User: A tryptophan on a loop, with other aromatic rings around it, marks this site on a nuclear transport factor 2 family protein from Bacteroidota.

The target sequence is MQTMKFTLLLLFFALFSSAKALAQSTATDSVSLALNDYIDAFYYGDTAKIHRSVDPAAYKYGYYRPRNSNSFEGSQMTFRGMIEYAAGVLRKGKNPNVEKFPRKTEVYEVLDKTACGKVTAWWGTDYILLAKLNGGWKITHVLWQSPAKQ

The starting minibinder, 78 residues long, is SDLDNFELDLSGLSPAQAAYAQAIAEEMKYVYKNASKEDLPYLFQQLDMTIDQLYPQDENIYKQLKKLLEKFKKAAAQ

Folding the sequences together gives this model.
């Protein structure tokens, strides 16, 4: 009686702990997928991957320094603008060197409803916030800049 | 106008590079004609960044595309 109760309690605790670990791993994979979709949308002009990875209400703001300038220029990019940029990539065809571009995604933290990560791509560095929404994990905020002056 | 009748010197480029350079120029015209005024500044910025990627592989086409983009930016500001 006591041995069976103790064994059942240990089994329940092990199953509960395993379920939490699996849920965290699945959430991390979903966040990682959103970051990779974000890169691929802009590299290959895949607008479906923007719809899948980015909240329509997302705010994206960034600073670009042209190659021959010492000054950064700031601008906001709307969700519609992200779609239009990706469509433009599709119209032009992919950059012939796209396979040589940097593609690094880092997931720093995934909580129950929010996450943060970083994307390093040919345009620079994107600091990214995500939220767990009805349609899954989506990017809600991007703050980016072109590469630091060498 | 200069915006409708631009010509690029594509000499020295591979067929893939030449097609891509021409496509960038056509994208400038497309964006200028079709994008909303709200989107236009960052679409031009994205084209500016795209052209910067061509450097240093071919400075000649890089310069031509930068000059063309500045014409579109100036036209859009008026």
């Amino acid at each position: 009686m006591q041995t069976m109760k103790f064994t059942l309690l240990l089994l329940f605790f092990a199953l509960f702990s395993s379920a939490k670990a699996l849920a965290q791993s699945t959430a991390t994979d979903s966040v990682s997928l959103a970051l990779n979709d974000y890169i691929d949308a802009f590299y290959y002009g895949d607008t479906a991957k923007i719809h899948r990875s980015v909240d329509p209400a997302a705010y994206k703001y960034g600073y670009y320094r042209p190659r021959n300038s010492n000054s950064f220029e700031g601008s906001q990019m709307t969700f519609r603008g992200m779609i239009e940029y990706a469509a433009g990539v599709l119209r032009k065809g992919k950059n012939p060197n796209v396979e040589k571009f940097p593609r690094k995604t880092e997931v720093y933290e995934v909580l129950d409803k929010t996450a943060c990560g970083k994307v390093t791509a040919w345009w620079g560095t994107d600091y990214i916030l995500l939220a767990k929404l009805n349609g899954g994990w989506k990017i809600t905020h991007v703050l980016w800049q072109s590469p630091a002056k060498q | 106008s200069d915006l409708d009748n631009f010509e690029l010197d594509l000499s020295g480029l591979s067929p893939a590079q030449a097609a891509y350079a021409q496509a960038i120029a056509e994208e400038m015209k497309y964006v200028y004609k079709n994008a909303s005024k709200e989107d236009l500044p960052y679409l031009f910025q994205q084209l500016d960044m795209t052209i910067d990627q061509l450097y240093p592989q071919d400075e000649n086409i890089y310069k031509q595309l930068k000059k063309l983009l500045e014409k579109f930016k100036k036209a859009a500001a008026q």

How do they fit together?

Reply: The binder's second helix lies against the target's Trp122, Tyr64, Tyr85 and Trp144, while its first helix meets target Arg91 and Lys92. All structures here are computed, so every effect on binding is a prediction rather than a measurement.

User: Binder Tyr55 rests against target Arg67. Is Y55Q a gain or a loss for binding?

Reply: A large predicted loss against the start, with no reliable placement on the target. The ring probably gives arginine a flat surface that glutamine cannot supply.

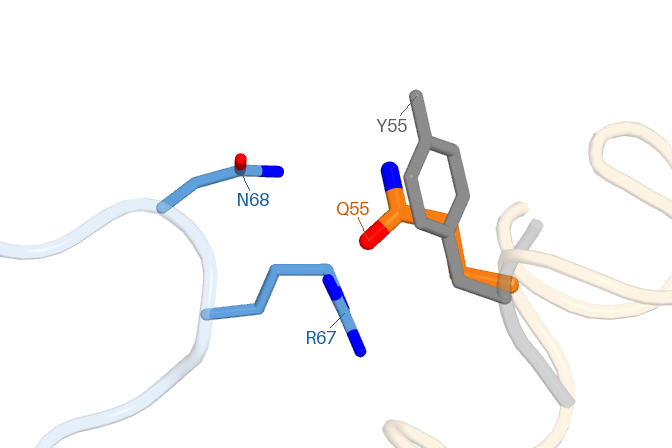
Y55Q is laid onto the earlier pose, with the old side chain gray, the new one orange, and target Arg67 and Asn68 blue. Only one of the repeated predictions is pictured each time, with dashes for its possible hydrogen bonds; the text follows the consensus of the predictions, so the two can differ.

User: Binder Ala16 grazes target Pro96, Glu27 forms a salt bridge with target Arg91, Gln46 meets target Tyr85, and Gln53 meets target Phe101 and Trp122. What is the effect of A16I, E27Y, Q46W and Q53M together?

Reply: Strongly negative, in the prediction. No convincing complex emerges. Losing the salt bridge may contribute, but the four mutations cannot be separated.

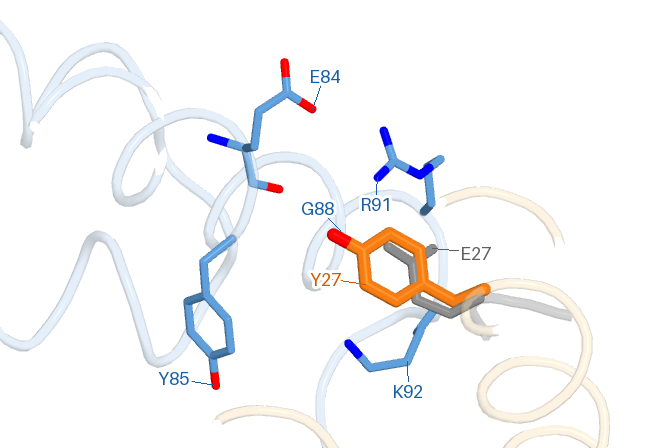
E27Y is overlaid on the earlier pose near target Gly88, Arg91 and Lys92.

User: Take I24V, Y42M, Q46L and Y55W. In that order, the old residues brush the target's Lys92, cover its Met77 and Gly81, touch its Tyr85 and lean on its Arg67. Does this mutant retain, exceed or fall short of the running best's binding?

Reply: It is predicted to fall far short. Its position is uncertain, so no new contacts point to a cause.

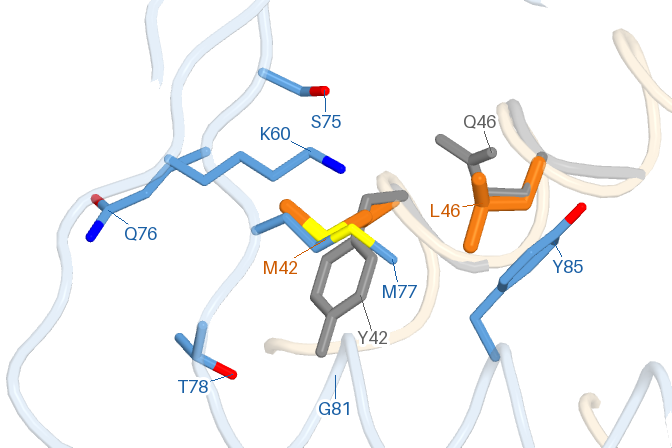
Y42M and Q46L appear on the earlier pose beside target Met77, Gly81 and Tyr85.

User: Binder Tyr20 lies along target Lys92, Lys94, Asn95 and Pro96, while binder Gln46 and Gln53 touch the aromatic patch. Do Y20L, Q46L and Q53I make a gain or a loss?

Reply: Seemingly a heavy loss, with no dependable pose modelled. Adding aliphatic side chains near an aromatic surface is apparently not enough.

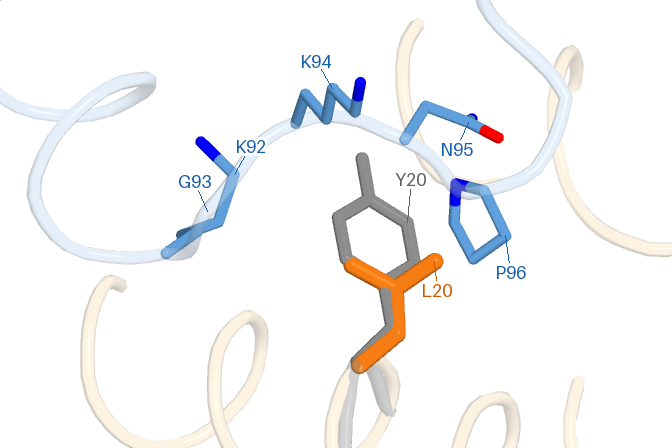
Y20L is set on the earlier pose by the target stretch from Lys92 to Pro96.

User: What does Q53A do alone, where glutamine lies against target Phe101 and Trp122?

Reply: The computed effect is sharply negative, and the binder finds no clear seat. Alanine is probably too short to reach those rings.

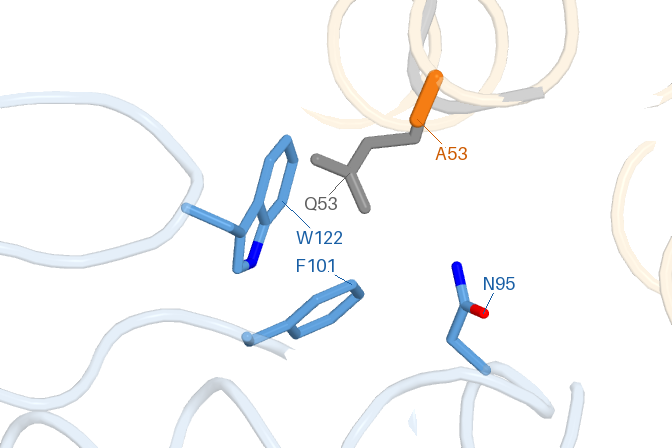
Q53A is shown on the earlier pose with target Asn95, Phe101 and Trp122.

User: Binder Tyr42 covers target Met77 and Gly81 and hydrogen bonds to that glycine's backbone. How does Y42T compare with the running best?

Reply: Its expected binding falls far short, and its placement is unresolved. Threonine likely gives up the ring's packing and the long reach of its hydroxyl, with nothing to compensate.

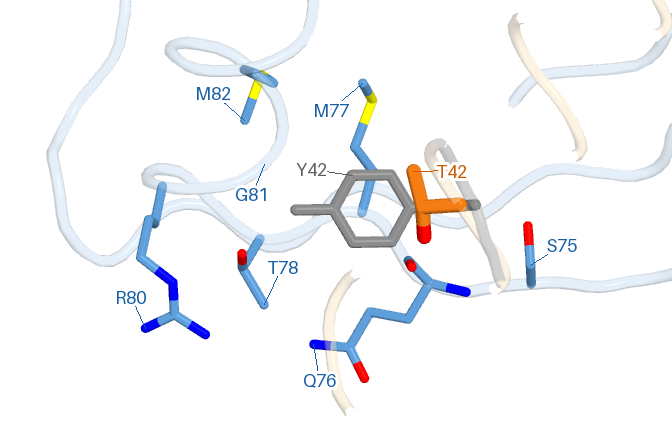
Y42T is superimposed on the earlier pose near target Met77 and Gly81.

User: Consider Y20F, Y30R, E38F and M49E. The old residues respectively contact the target's Lys92 region, its Arg91, its Arg80 through a salt bridge, and its Tyr64, Trp122, Trp123 and Trp144. Gain or loss?

Reply: A large loss is predicted, without a trustworthy pose. Burying a carboxylate among aromatic rings is a plausible cost, though M49E is not tested alone.

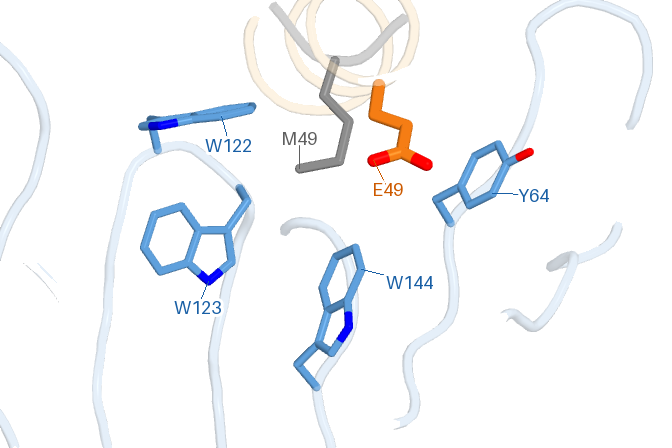
M49E is shown with target Tyr64, Trp122, Trp123 and Trp144.

User: Binder Gln45 touches target Tyr64 and hydrogen bonds to target Glu73 and Ser75. What is the effect of Q45M with Y20F, Q46M and Q53A, at positions facing target Lys92, Tyr85 and Trp122?

Reply: Very negative, as modelled, with no settled arrangement. Q53A does similar harm alone, so this says little about the other three.

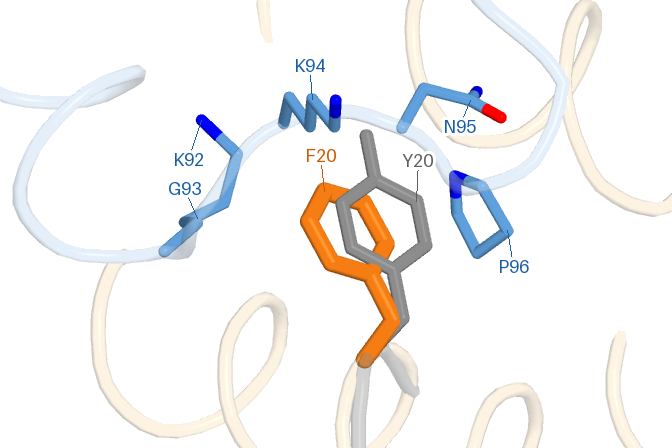
Y20F is placed on the earlier pose beside target Lys92, Asn95 and Pro96.

User: Y42V replaces the tyrosine over target Met77 and Gly81. Does it match, beat or trail the running best?

Reply: It trails far behind in predicted binding and has no credible pose. Like threonine, valine is short and branches near the backbone, which may cost both contact and helix stability.

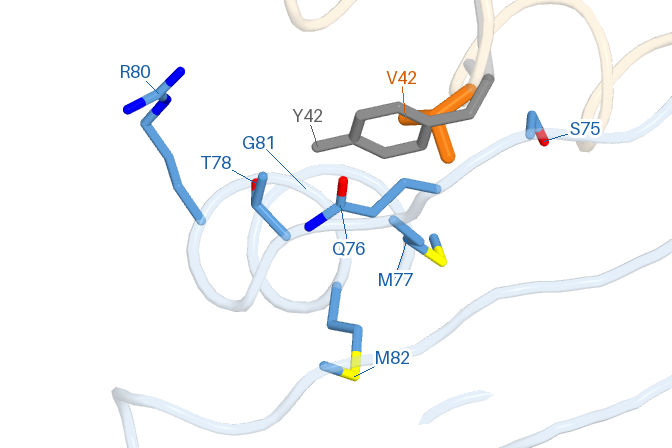
Y42V sits on the earlier pose near target Met77 and Gly81.

User: Binder Asp39 pairs with target Arg80, Leu43 rests on target Glu84 and Tyr85, and Asp48 skims target Tyr64 and Pro66. Are D39W, L43V and D48F a gain or a loss?

Reply: A steep computed loss, leaving the start as the running best. The complex is poorly defined; a missing salt bridge and shorter reach at binder position 43 could both matter.

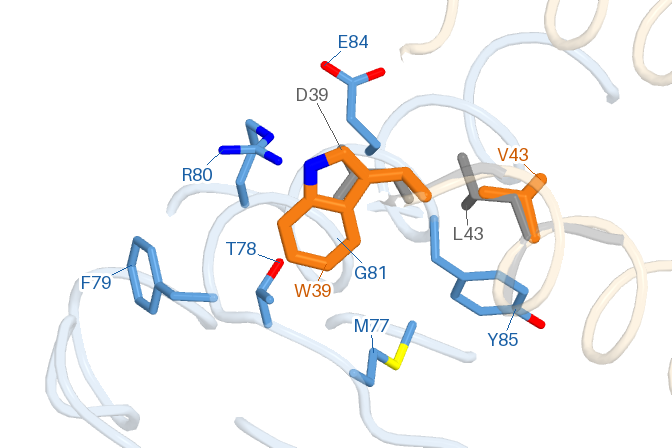
D39W and L43V are mapped onto the earlier pose by target Arg80, Glu84 and Tyr85.

User: Binder Ile24 only just reaches target Lys92. What is the effect of I24W?

Reply: Positive, by prediction, so it becomes the running best. Tryptophan lies against target Lys92, probably offering the lysine's hydrocarbon stem a broader surface. Elsewhere, binder Thr50 gains contact with target Tyr85 and Trp122, although binder Glu38 loses its salt bridge to target Arg80.

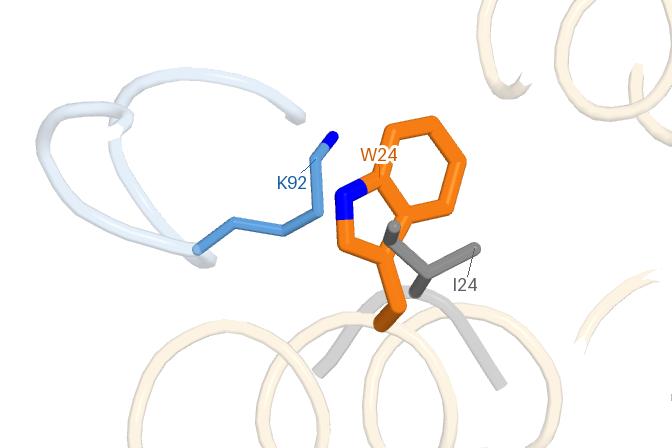
I24W is shown beside target Lys92.

User: On that design, W24I removes the ring from target Lys92, A25V changes a residue with no lasting target contact, and Q53A removes a glutamine touching target Asn95, Phe101 and Trp122. Does binding hold, rise or fall?

Reply: It is expected to fall a long way, and no pose is secure. This fits the result for Q53A alone, though the reversion may contribute. Binder Trp24 stays.

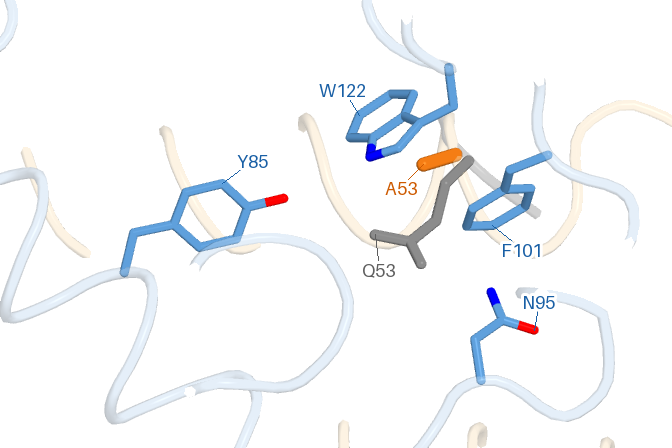
Q53A is laid over the earlier pose with target Asn95, Phe101 and Trp122.

User: In the running best, binder Tyr42 touches target Gly81, Gln45 grazes target Ser75, and Thr50 meets target Tyr85 and Trp122. Would you call Y42S, Q45M and T50E a gain or a loss?

Reply: A predicted gain, and all three carry forward. The pose shifts: binder Ser42 touches target Met77, and Met45 spreads over target Tyr64, Ser75 and Trp144. Binder Glu50 keeps threonine's aromatic neighbors and adds a salt bridge to target Lys92.

The added packing and charge pairing may offset the loss of tyrosine, a help that Y42T and Y42V lack. Unbranched serine might also fit differently, but no single mutation can take the credit.

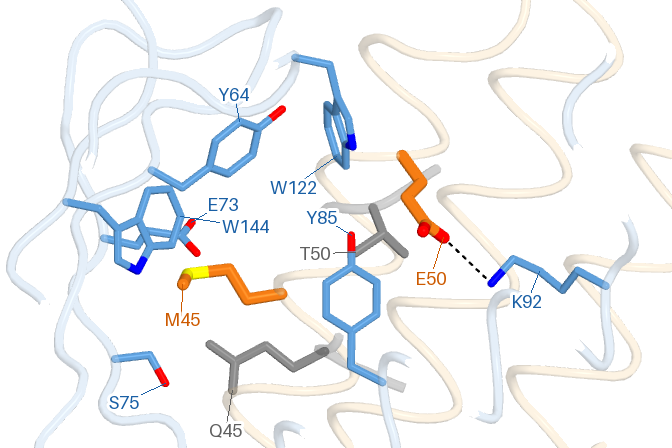
T50E and Q45M appear among target Tyr64, Ser75, Tyr85, Lys92, Trp122 and Trp144.

User: Now binder Tyr20 and Asp58 make no consistent target contact, Trp24 leans on target Lys92, and Gln46 meets target Met77 and Tyr85. What is the effect of Y20Q, W24I, Q46M and D58S?

Reply: Positive, as computed, and all four enter the running best. Binder Met46 reaches target Tyr85, Trp122 and Trp144. Binder Gln20 and Ile24 only brush the target, and Ser58 makes no regular contact. A flexible, nonpolar methionine fitting among the rings is the likeliest explanation, although it is not isolated. The tryptophan at binder position 24 appears dispensable in this combination.

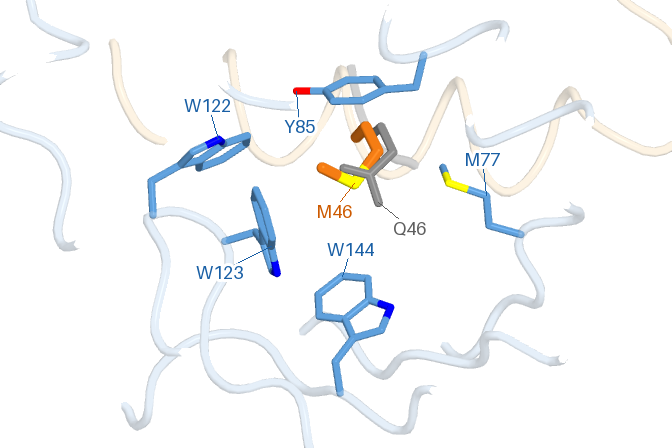
Q46M is shown with target Met77, Tyr85, Trp122 and Trp144.

User: Binder Ser36 hydrogen bonds to target Arg80, while binder Met46 and Met49 share the aromatic patch, both touching target Trp122 and Trp144. Does a mutant with S36D, M46N and M49F retain, exceed or fall short of that binding?

Reply: It falls short in the prediction and is set aside. Binder Asp36 makes a salt bridge with target Arg80, and Phe49 keeps methionine's partners while adding target Pro147. Binder Asn46, however, keeps only target Tyr85. Its withdrawal from the tryptophans may outweigh those additions.

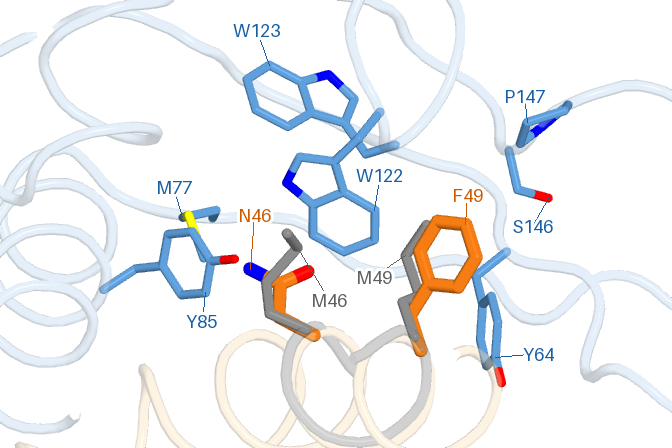
M49F and M46N are shown among target Tyr64, Tyr85, Trp122, Trp123 and Pro147.

User: Binder Gln20 and Ala35 lightly touch target Asn95 and Glu84, respectively. Binder Glu50 hydrogen bonds to the target's Tyr85, pairs with its Lys92 and rests on its Trp122. Are Q20K, A35E and E50L a gain or a loss?

Reply: A modelled loss, so the running best stands. Binder Lys20 hydrogen bonds to the target backbone from Lys92 to Lys94, but Leu50 merely rests against target Lys92, and Glu35 brings a negative charge close to target Glu84. That repulsion and the loss of glutamate's polar bonds at position 50 are both plausible costs.

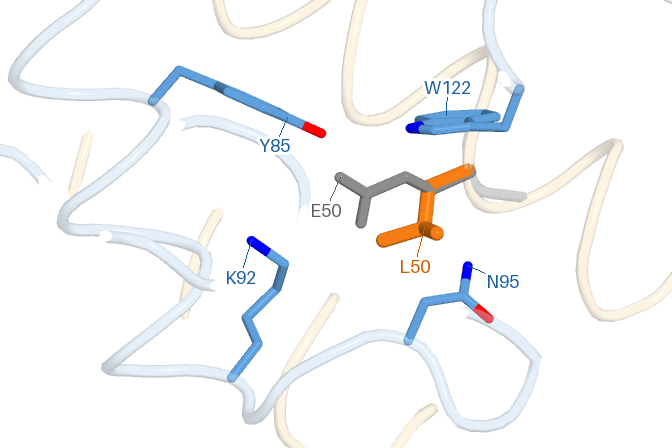
E50L appears beside target Tyr85, Lys92, Asn95 and Trp122.

User: Binder Glu38 and Asp39 both pair with target Arg80, Glu50 pairs with target Lys92, and Tyr62 lies against target Arg67. What is the effect of E38D, D39Y, E50F and Y62Q?

Reply: Strongly negative for predicted binding, so none is kept. There is no reliable complex to inspect, but removing acidic partners of target Arg80 and Lys92 is a reasonable suspect.

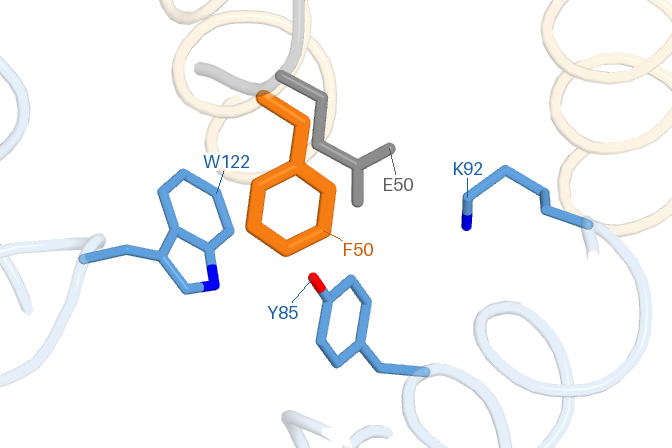
E50F is overlaid on the earlier pose near target Tyr85, Lys92 and Trp122.

User: Which design comes out best overall?

Reply: The one carrying Y20Q, Y42S, Q45M, Q46M, T50E and D58S, with binder position 24 back at isoleucine. Its predicted binding is far better than the start's, and its interface is modelled with confidence.

Its sequence is SDLDNFELDLSGLSPAQAAQAQAIAEEMKYVYKNASKEDLPSLFMMLDMEIDQLYPQSENIYKQLKKLLEKFKKAAAQ

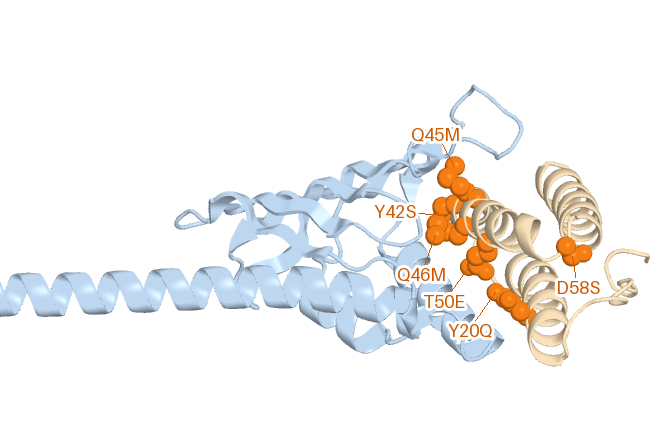
The whole final complex shows the target in pale blue and the binder in pale orange, with side chains that differ from the start as orange spheres.

User: What does this target want from a binder?

Reply: The predictions favor a helix that lays flexible, nonpolar side chains across the aromatic patch. Binder Met45, Met46 and Met49 together cover target Tyr64, Tyr85, Trp122, Trp123 and Trp144. Around that core, they favor acids facing the target's basic residues: binder Glu50 with target Lys92, Glu27 with target Arg91, and Glu38 and Asp39 with target Arg80.

Single mutations argue for keeping the reach of binder Gln53 toward target Trp122 and the ring of binder Tyr55 against target Arg67. Binder position 42 depends on context, accepting serine alongside Met45 and Glu50, but neither threonine nor valine as a lone change to the start.

The other cautions come from combined mutations and are less certain. The predictions favor avoiding a charge at binder position 49, a short polar residue at 46, hydrophobic replacements for the acids at 39 and 50, and an added acid beside target Glu84.